# An antibody Fv against a Vibrionales DUF7674 protein

The starting design is an antibody Fv that lies across a helical face and an adjoining loop of its target, a DUF7674 domain-containing protein from Vibrionales.

Target: MFFEEKMKISPSEVLPAFVDIYPDYREHFIKEADYWIDEKGAISVHSLFSIFSSLVVERFLLGEYEKSEELFGFIDLAIKVGDKEVSNAACTCFVENLVNIASTKTDFELSHFWSLLGPLATEFADNYMAENF

Starting design: VH: DVQLQESGPSLVKPSQTLSLTCSVTGDSIPVSALSWIRKFPGNRLEYMGYVDYDGDTNYNPSLKSRISITRDTSKNQYYLDLNSVTTEDTATYYCANSIFDYWGQGTLVTVSA VL: DIVLTQSPATLSVTPGNSVSLSCRASQSVVFLLHWYQQKSHESPRLLIKYASVRESGIPSRFSGSGSGTDFTLSINSVETEDFGMYFCQQQFELPFTFGGGTKLEIK

Modelled complex:
Amino acid sequence: MFFEEKMKISPSEVLPAFVDIYPDYREHFIKEADYWIDEKGAISVHSLFSIFSSLVVERFLLGEYEKSEELFGFIDLAIKVGDKEVSNAACTCFVENLVNIASTKTDFELSHFWSLLGPLATEFADNYMAENF
Amino acid sequence: DVQLQESGPSLVKPSQTLSLTCSVTGDSIPVSALSWIRKFPGNRLEYMGYVDYDGDTNYNPSLKSRISITRDTSKNQYYLDLNSVTTEDTATYYCANSIFDYWGQGTLVTVSA
Amino acid sequence: DIVLTQSPATLSVTPGNSVSLSCRASQSVVFLLHWYQQKSHESPRLLIKYASVRESGIPSRFSGSGSGTDFTLSINSVETEDFGMYFCQQQFELPFTFGGGTKLEIK
Repeated sequence: MFFEEKMKISPSEVLPAFVDIYPDYREHFIKEADYWIDEKGAISVHSLFSIFSSLVVERFLLGEYEKSEELFGFIDLAIKVGDKEVSNAACTCFVENLVNIASTKTDFELSHFWSLLGPLATEFADNYMAENF
Repeated sequence: DVQLQESGPSLVKPSQTLSLTCSVTGDSIPVSALSWIRKFPGNRLEYMGYVDYDGDTNYNPSLKSRISITRDTSKNQYYLDLNSVTTEDTATYYCANSIFDYWGQGTLVTVSA
Repeated sequence: DIVLTQSPATLSVTPGNSVSLSCRASQSVVFLLHWYQQKSHESPRLLIKYASVRESGIPSRFSGSGSGTDFTLSINSVETEDFGMYFCQQQFELPFTFGGGTKLEIK
């Protein structure tokens, strides 16, 4: 049995995926609902990825790396087959944010995550680093 | 606090256009997305659609060719037009903010010959 | 559209007893499920948001639980002012949809 081609990852699939990877993040997202639910009552996928990136940084700073393969597998999948909004958010609100935090002389460093990146996220991060550092 | 109030005719004839106004008042009159919801006899609620700050709309597909939601920012008013009504459009009509924590009191509109 | 199925349609209860109301979604809404109360001649009132978070000013006897497709509103020690209609509503995708309601009435 093989998986049919993934058509696209829509904005509505992002929150379920994050909560499925890390179920403890459900309460974090509920607490911050005013940030990622817009005035129309709709989900902001850029805000979801931004919150998720911050939570992942906190997890890695505590030395908690469980499900990293699943996490970065989803990021690569979002880049590859996300619709335009999802793919953009995965790059600019997740990957770029991790790089920026690691570059600002915080406790978070490139070594915390770089080897865990999938191929597409690595390509984006390499290009971003080359253009800005 | 924000207050919402629906107004318009209580009786509309079949094939006419149902037109309602939602007036928004409060300490700080926000420019936000506003939704219309209706409740049919028998207690079924139906989300009709919204208009947002930029004037963009989203309508329930069940109503798509008959509904228009607009706004007048100078009056802080929002309008619902529903074309070609039938007796099945008889309902209590509510306006609400688009996260549904503020609702108007509702206005009953009867569609009858 | 996401269909929300509420059960039972009518629930008769003696004040002081506890009840549970069910809402089932035709597909996962994660936790984007809200509960409203509507008494006769009033507009809907938000009780519980995001499946489990009680709205400000709502008595502690109201609580919500569930995720995915299966959600429950619980009312411990029902009071006379609690009788009326209860609706669930999903905010996961447009068009937003409501359940058919549960009427809570005195036994």

Numbering is sequential along each chain; binder residues are marked VH or VL, and all others belong to the target. Every structure and every effect on binding is a computational judgment drawn from predicted interfaces, not a measurement.

VL covers the helices, with VL Phe31 against Leu15, Arg26, Phe29, Ile30 and Trp36. In the loop from Ile37 to Ile43, VL Gln91 hydrogen-bonds to the Gly41 backbone, while VH gathers around Lys40.

## Lys40 and the helical face

The first step, VH A33K, replaces a small CDR-H1 residue resting against Lys40. The predicted outcome for engagement of the target is a large loss. No reliable binding arrangement emerges, probably because a long, positive side chain both crowds and repels Lys40.

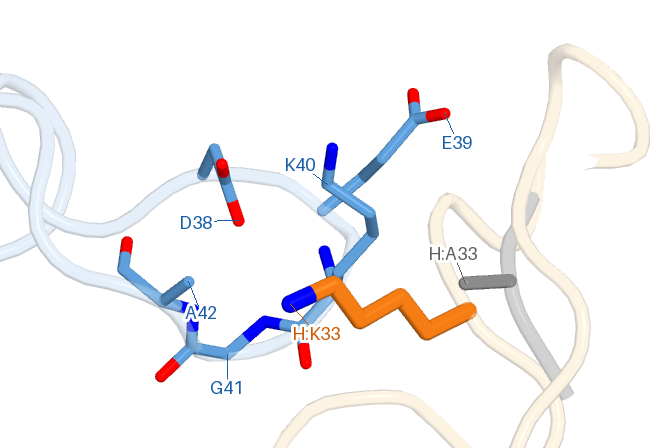
VH A33K is overlaid on the earlier design's pose beside Glu39, Lys40 and Gly41, with the old side chain gray, the new one orange and target residues blue. The close-ups each come from a single predicted structure, whose polar contacts are dashed; some don't hold up in repeat predictions, and the text doesn't count them.

VL Tyr50, in CDR-L2, lies against Ile30, Ala33 and Ile37. Following VL Y50R, the target is expected to be bound far worse than by the best design so far. The pose becomes uncertain; a flexible, charged arginine is presumably a poor cover for this nonpolar patch.

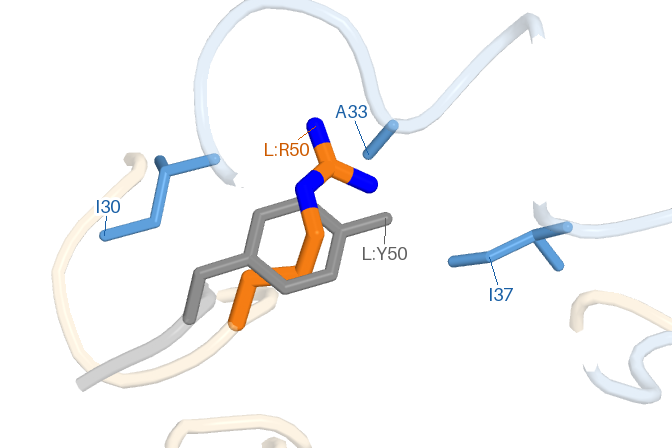
VL Y50R is shown with Ile30, Ala33 and Ile37.

VL F92D replaces a CDR-L3 ring that contacts Ser12 and Pro16. This binder is predicted to underperform the best design so far by a wide margin, and it cannot be placed with confidence. Aspartate likely gives up nonpolar contact with the proline and brings a charge that is costly to shield from water.

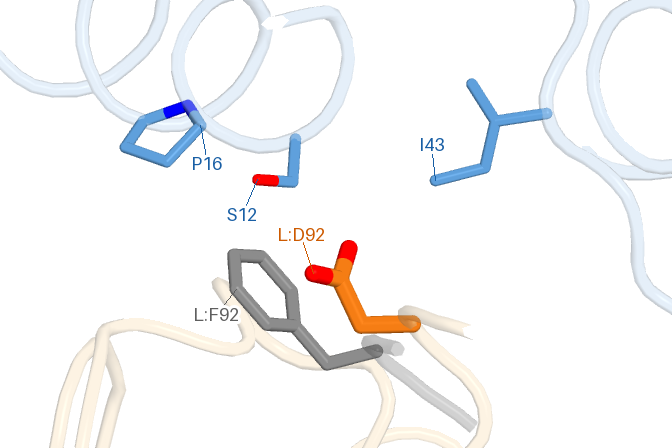
VL F92D is shown with Ser12, Pro16 and Ile43.

VL Leu32, in CDR-L1, sits against Trp36 and Ile43. The computed outcome of VL L32F is a large loss, with no dependable pose. Since phenylalanine is also hydrophobic, its larger, rigid shape is the likelier problem.

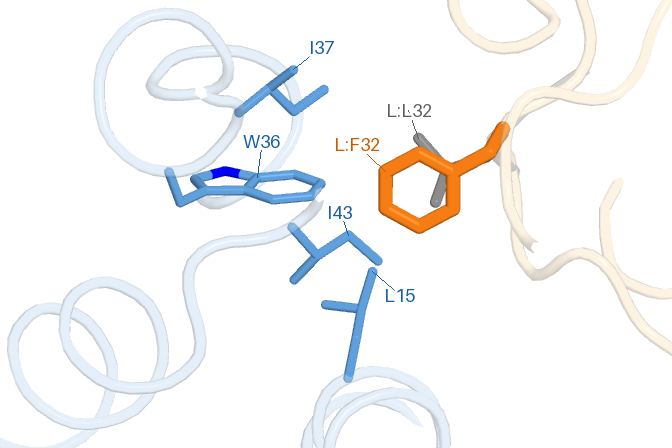
VL L32F is overlaid on the earlier design's pose beside Leu15, Trp36 and Ile43.

In CDR-H2, VH Tyr50 lies against Lys40. Following VH Y50E, the target is predicted to be bound far worse, and the complex has no well-defined arrangement. Although glutamate could pair with lysine, that possibility apparently cannot make up for the broad surface of the ring.

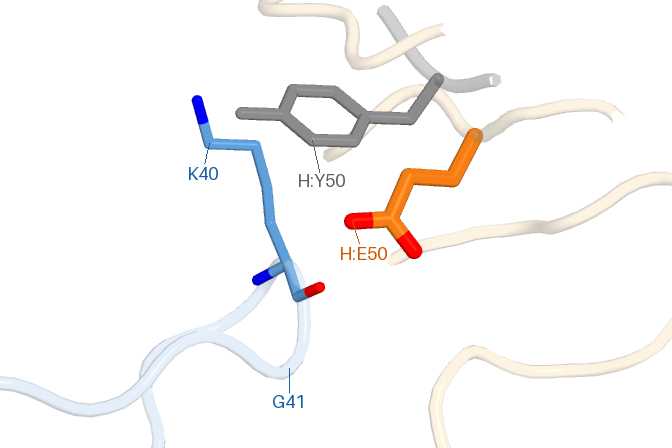
VH Y50E is shown with Lys40 and Gly41.

VL L32N returns to the leucine against Trp36 and Ile43. This binder is expected to fall far short of the best design so far, and its placement is uncertain. Asparagine is close to leucine in size, which suggests that the site also needs nonpolar character.

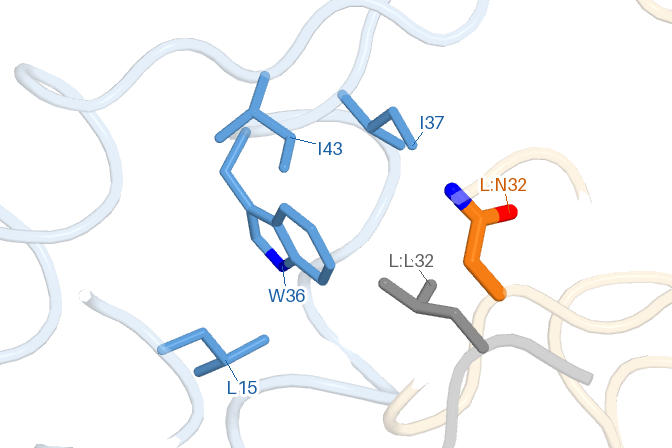
VL L32N is shown with Leu15, Trp36 and Ile43.

## Around the target's loop

VH Tyr53, in CDR-H2, has no consistent contact with the target. The predicted outcome of VH Y53N is essentially no change. The asparagine makes no lasting contact either, so the position seems peripheral. The tyrosine stays.

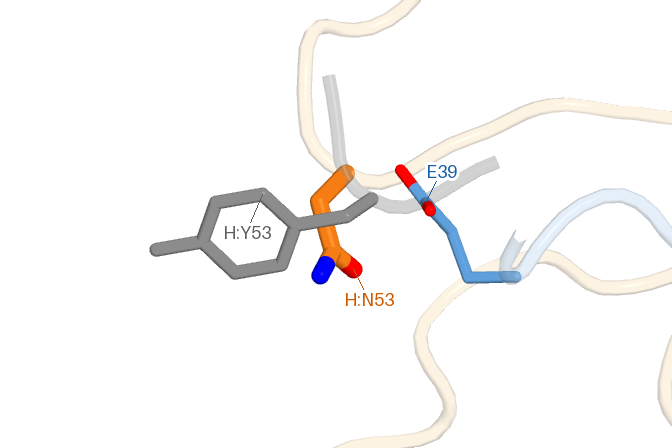
VH Y53N is shown with Glu39.

Its neighbor VH Asp52 touches Lys40 and forms a salt bridge with it. Following VH D52E, the target is expected to be bound worse. Glutamate keeps both interactions, and VH Ser98 gains a hydrogen bond to the Glu39 backbone. However, the longer side chain puts its negative charge near Glu39, and repulsion may outweigh that gain.

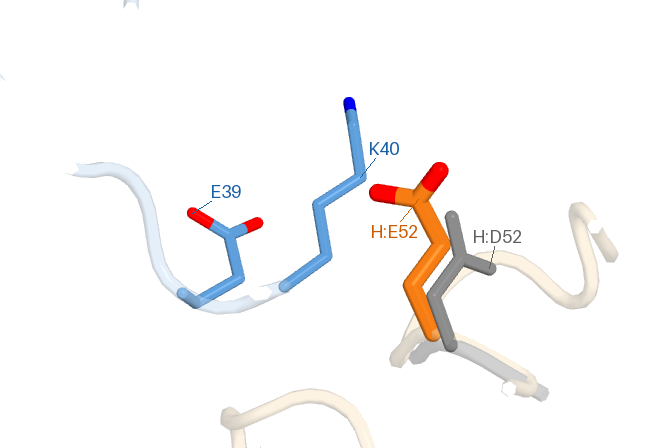
VH D52E is shown with Glu39 and Lys40.

VL L32H places an imidazole where leucine meets Trp36 and Ile43. The binder is predicted to underperform the best design so far severely, without a trustworthy pose. Histidine is both ring-shaped and polar, so it plausibly combines the drawbacks of phenylalanine and asparagine.

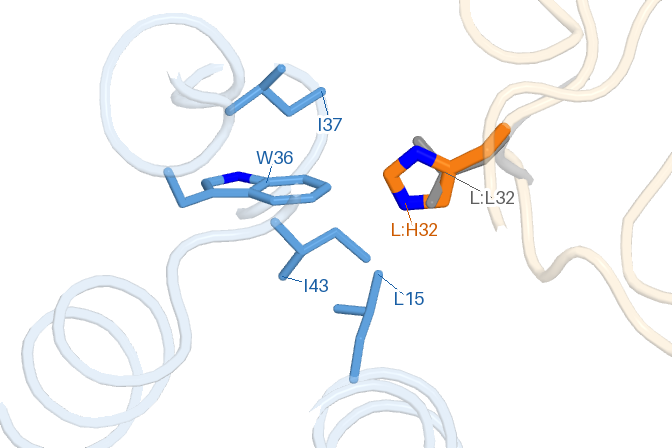
VL L32H is overlaid on the earlier design's pose beside Leu15, Trp36 and Ile43.

VL Phe96, in CDR-L3, rests on Gly41. The computed outcome of VL F96N is a loss. Asparagine has no persistent target contact, VL Leu32 loses Ile43, and VL Gln91 loses its hydrogen bond to Gly41. The ring may therefore hold the loop in place for its neighbors.

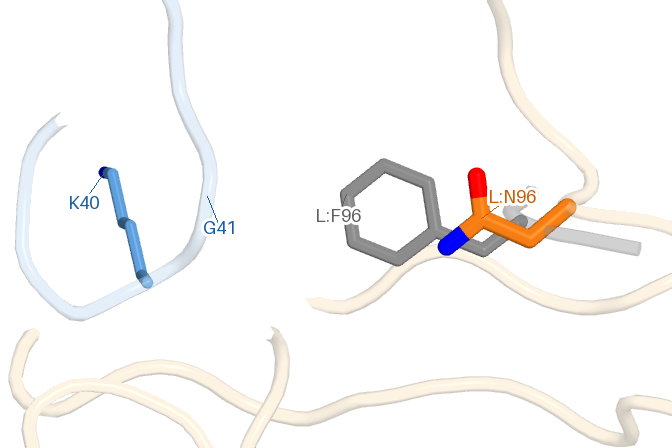
VL F96N is shown with Lys40 and Gly41.

The next step, VL F96W, enlarges the same ring over Gly41. The target is predicted to be bound about as well as before. Tryptophan keeps Gly41 and also reaches Ala42, suggesting that either aromatic side chain supports the loop adequately. Phenylalanine is retained.

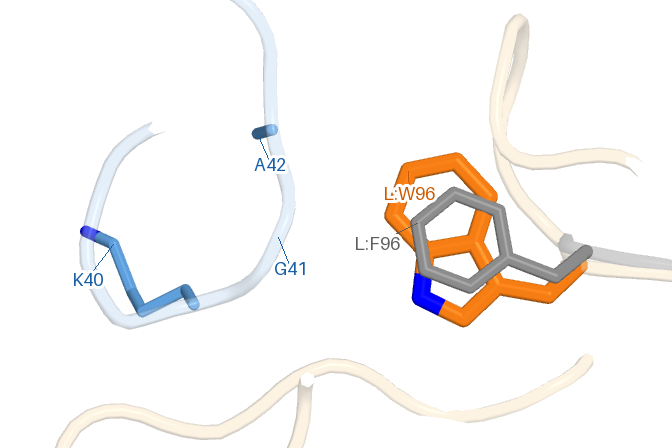
VL F96W is shown with Lys40, Gly41 and Ala42.

VH Ser98, in CDR-H3, contacts Lys40. The binder with VH S98G is predicted to outbind the best design so far, and it takes over that role. Glycine only grazes Glu39, Lys40 and Gly41, so new contacts at this position do not explain the gain. Removing the side chain may let the target's loop settle more comfortably.

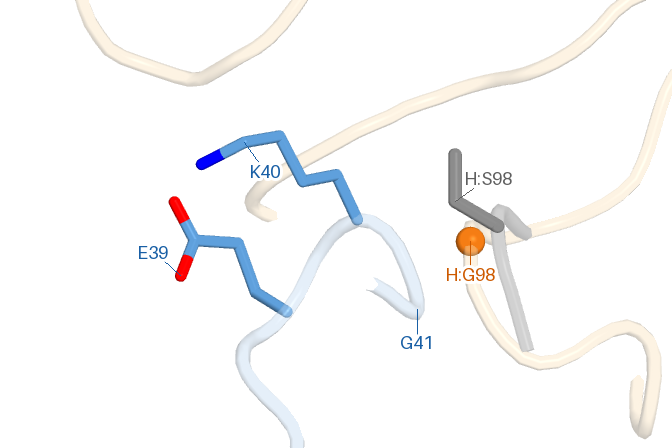
VH S98G is shown with Glu39, Lys40 and Gly41.

## The tyrosines of CDR-H2 and CDR-L2

With VH Gly98 in place, VH Y50Q replaces the ring against Lys40. The predicted outcome for engagement is a loss. Glutamine makes only glancing contact with the lysine, although the VH Asp52 salt bridge, not steady in the best design so far, reappears. As with glutamate, the missing aromatic surface is the likely cost.

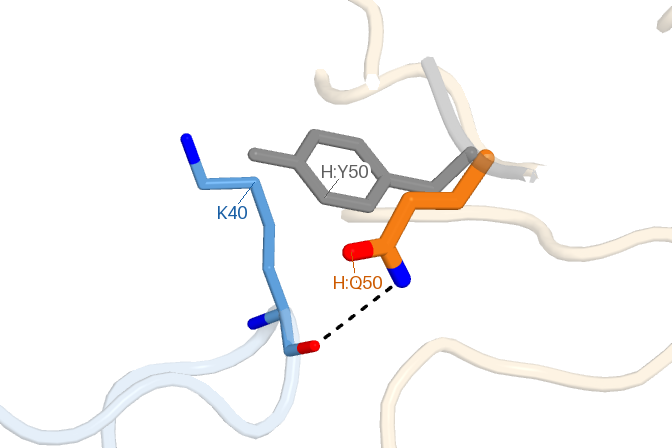
VH Y50Q is shown with Lys40.

VL Y50F removes the hydroxyl from the tyrosine covering Ile30, Ala33 and Ile37. The target is expected to be bound about as well as by the best design so far. Phenylalanine keeps the same partners, implying that the ring matters more than the hydroxyl. The replacement is not carried forward.

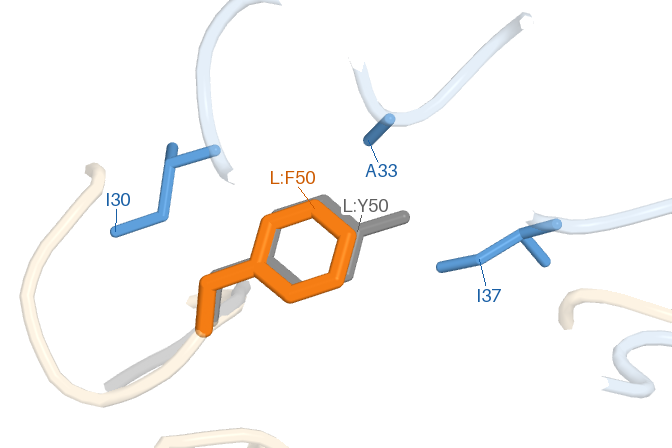
VL Y50F is shown with Ile30, Ala33 and Ile37.

## Ser12, Pro16 and Glu39

VL F92L puts an aliphatic side chain in place of the ring against Ser12 and Pro16. This binder is predicted to outbind the best design so far, and the replacement is kept. Leucine preserves both contacts, while VL Leu32 now reaches Leu15 and VL Glu93 hydrogen-bonds to Ser12. A smaller but still nonpolar residue may let the surrounding loops fit more closely.

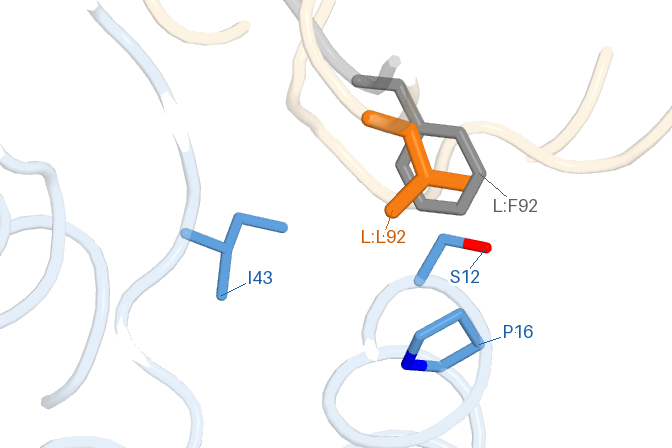
VL F92L is shown with Ser12, Pro16 and Ile43.

VH Ser32, in CDR-H1, touches Glu39 in the best design so far. The computed outcome of VH S32K is no appreciable change. Lysine also touches Glu39 but forms no salt bridge, which may be why the opposite charge brings no benefit. The serine remains.

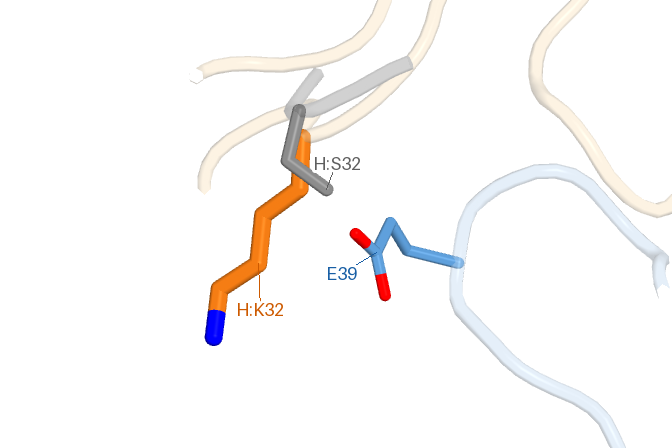
VH S32K is shown with Glu39.

VL L92S shortens the leucine that meets Ser12 and Pro16. Following this replacement, the target is predicted to be bound worse. Serine loses Pro16 and only brushes Ser12 and Ile43, although VL Val30 gains contact with Leu15. It is probably too small and polar to cover the proline.

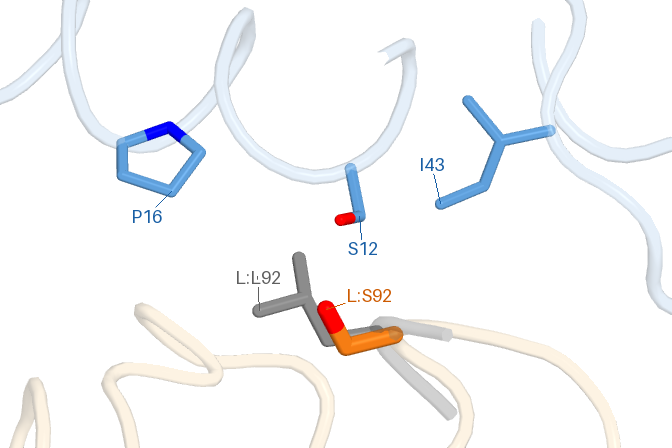
VL L92S is shown with Ser12, Pro16 and Ile43.

## The interface as a whole

The best design overall carries VH S98G + VL F92L. It is predicted to bind far better than the starting design, and its interface is modelled with confidence.

Final design: VH: DVQLQESGPSLVKPSQTLSLTCSVTGDSIPVSALSWIRKFPGNRLEYMGYVDYDGDTNYNPSLKSRISITRDTSKNQYYLDLNSVTTEDTATYYCANGIFDYWGQGTLVTVSA VL: DIVLTQSPATLSVTPGNSVSLSCRASQSVVFLLHWYQQKSHESPRLLIKYASVRESGIPSRFSGSGSGTDFTLSINSVETEDFGMYFCQQQLELPFTFGGGTKLEIK

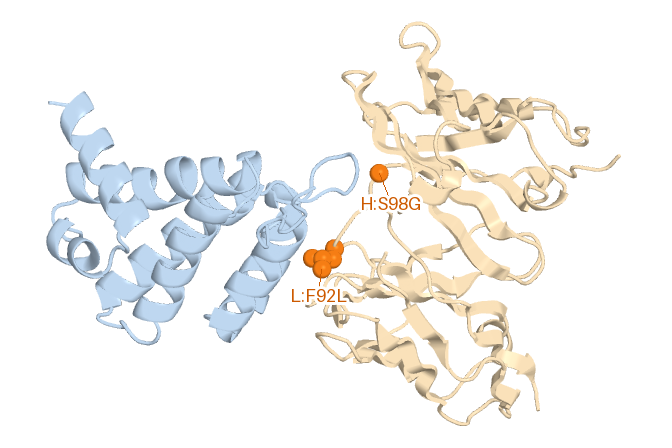
The final complex is shown with the target pale blue, the binder pale orange and the changed positions, VH S98G + VL F92L, as orange spheres.

On the helical face, the predictions favor nonpolar side chains of the right shape: leucine at VL 32 against Leu15, Trp36 and Ile43, tyrosine or phenylalanine at VL 50 over Ile30, Ala33 and Ile37, and leucine at VL 92 against Ser12 and Pro16. VL Phe31 and the hydrogen bonds from VL Gln91 and VL Glu93 also feature in the final interface, though these residues were never varied.

At the loop, the predictions favor an aromatic ring at VL 96 over Gly41, tyrosine at VH 50 against Lys40, and small residues nearby, namely alanine at VH 33 and glycine at VH 98. VH 32 and VH 53 tolerate the replacements tried.

The predictions argue against charge at VL 50 or VL 92, rings or polar groups at VL 32, and small polar residues at VL 92 or VL 96. Around Lys40, they disfavor lysine at VH 33, glutamate or glutamine at VH 50, and a longer acid at VH 52 that approaches Glu39.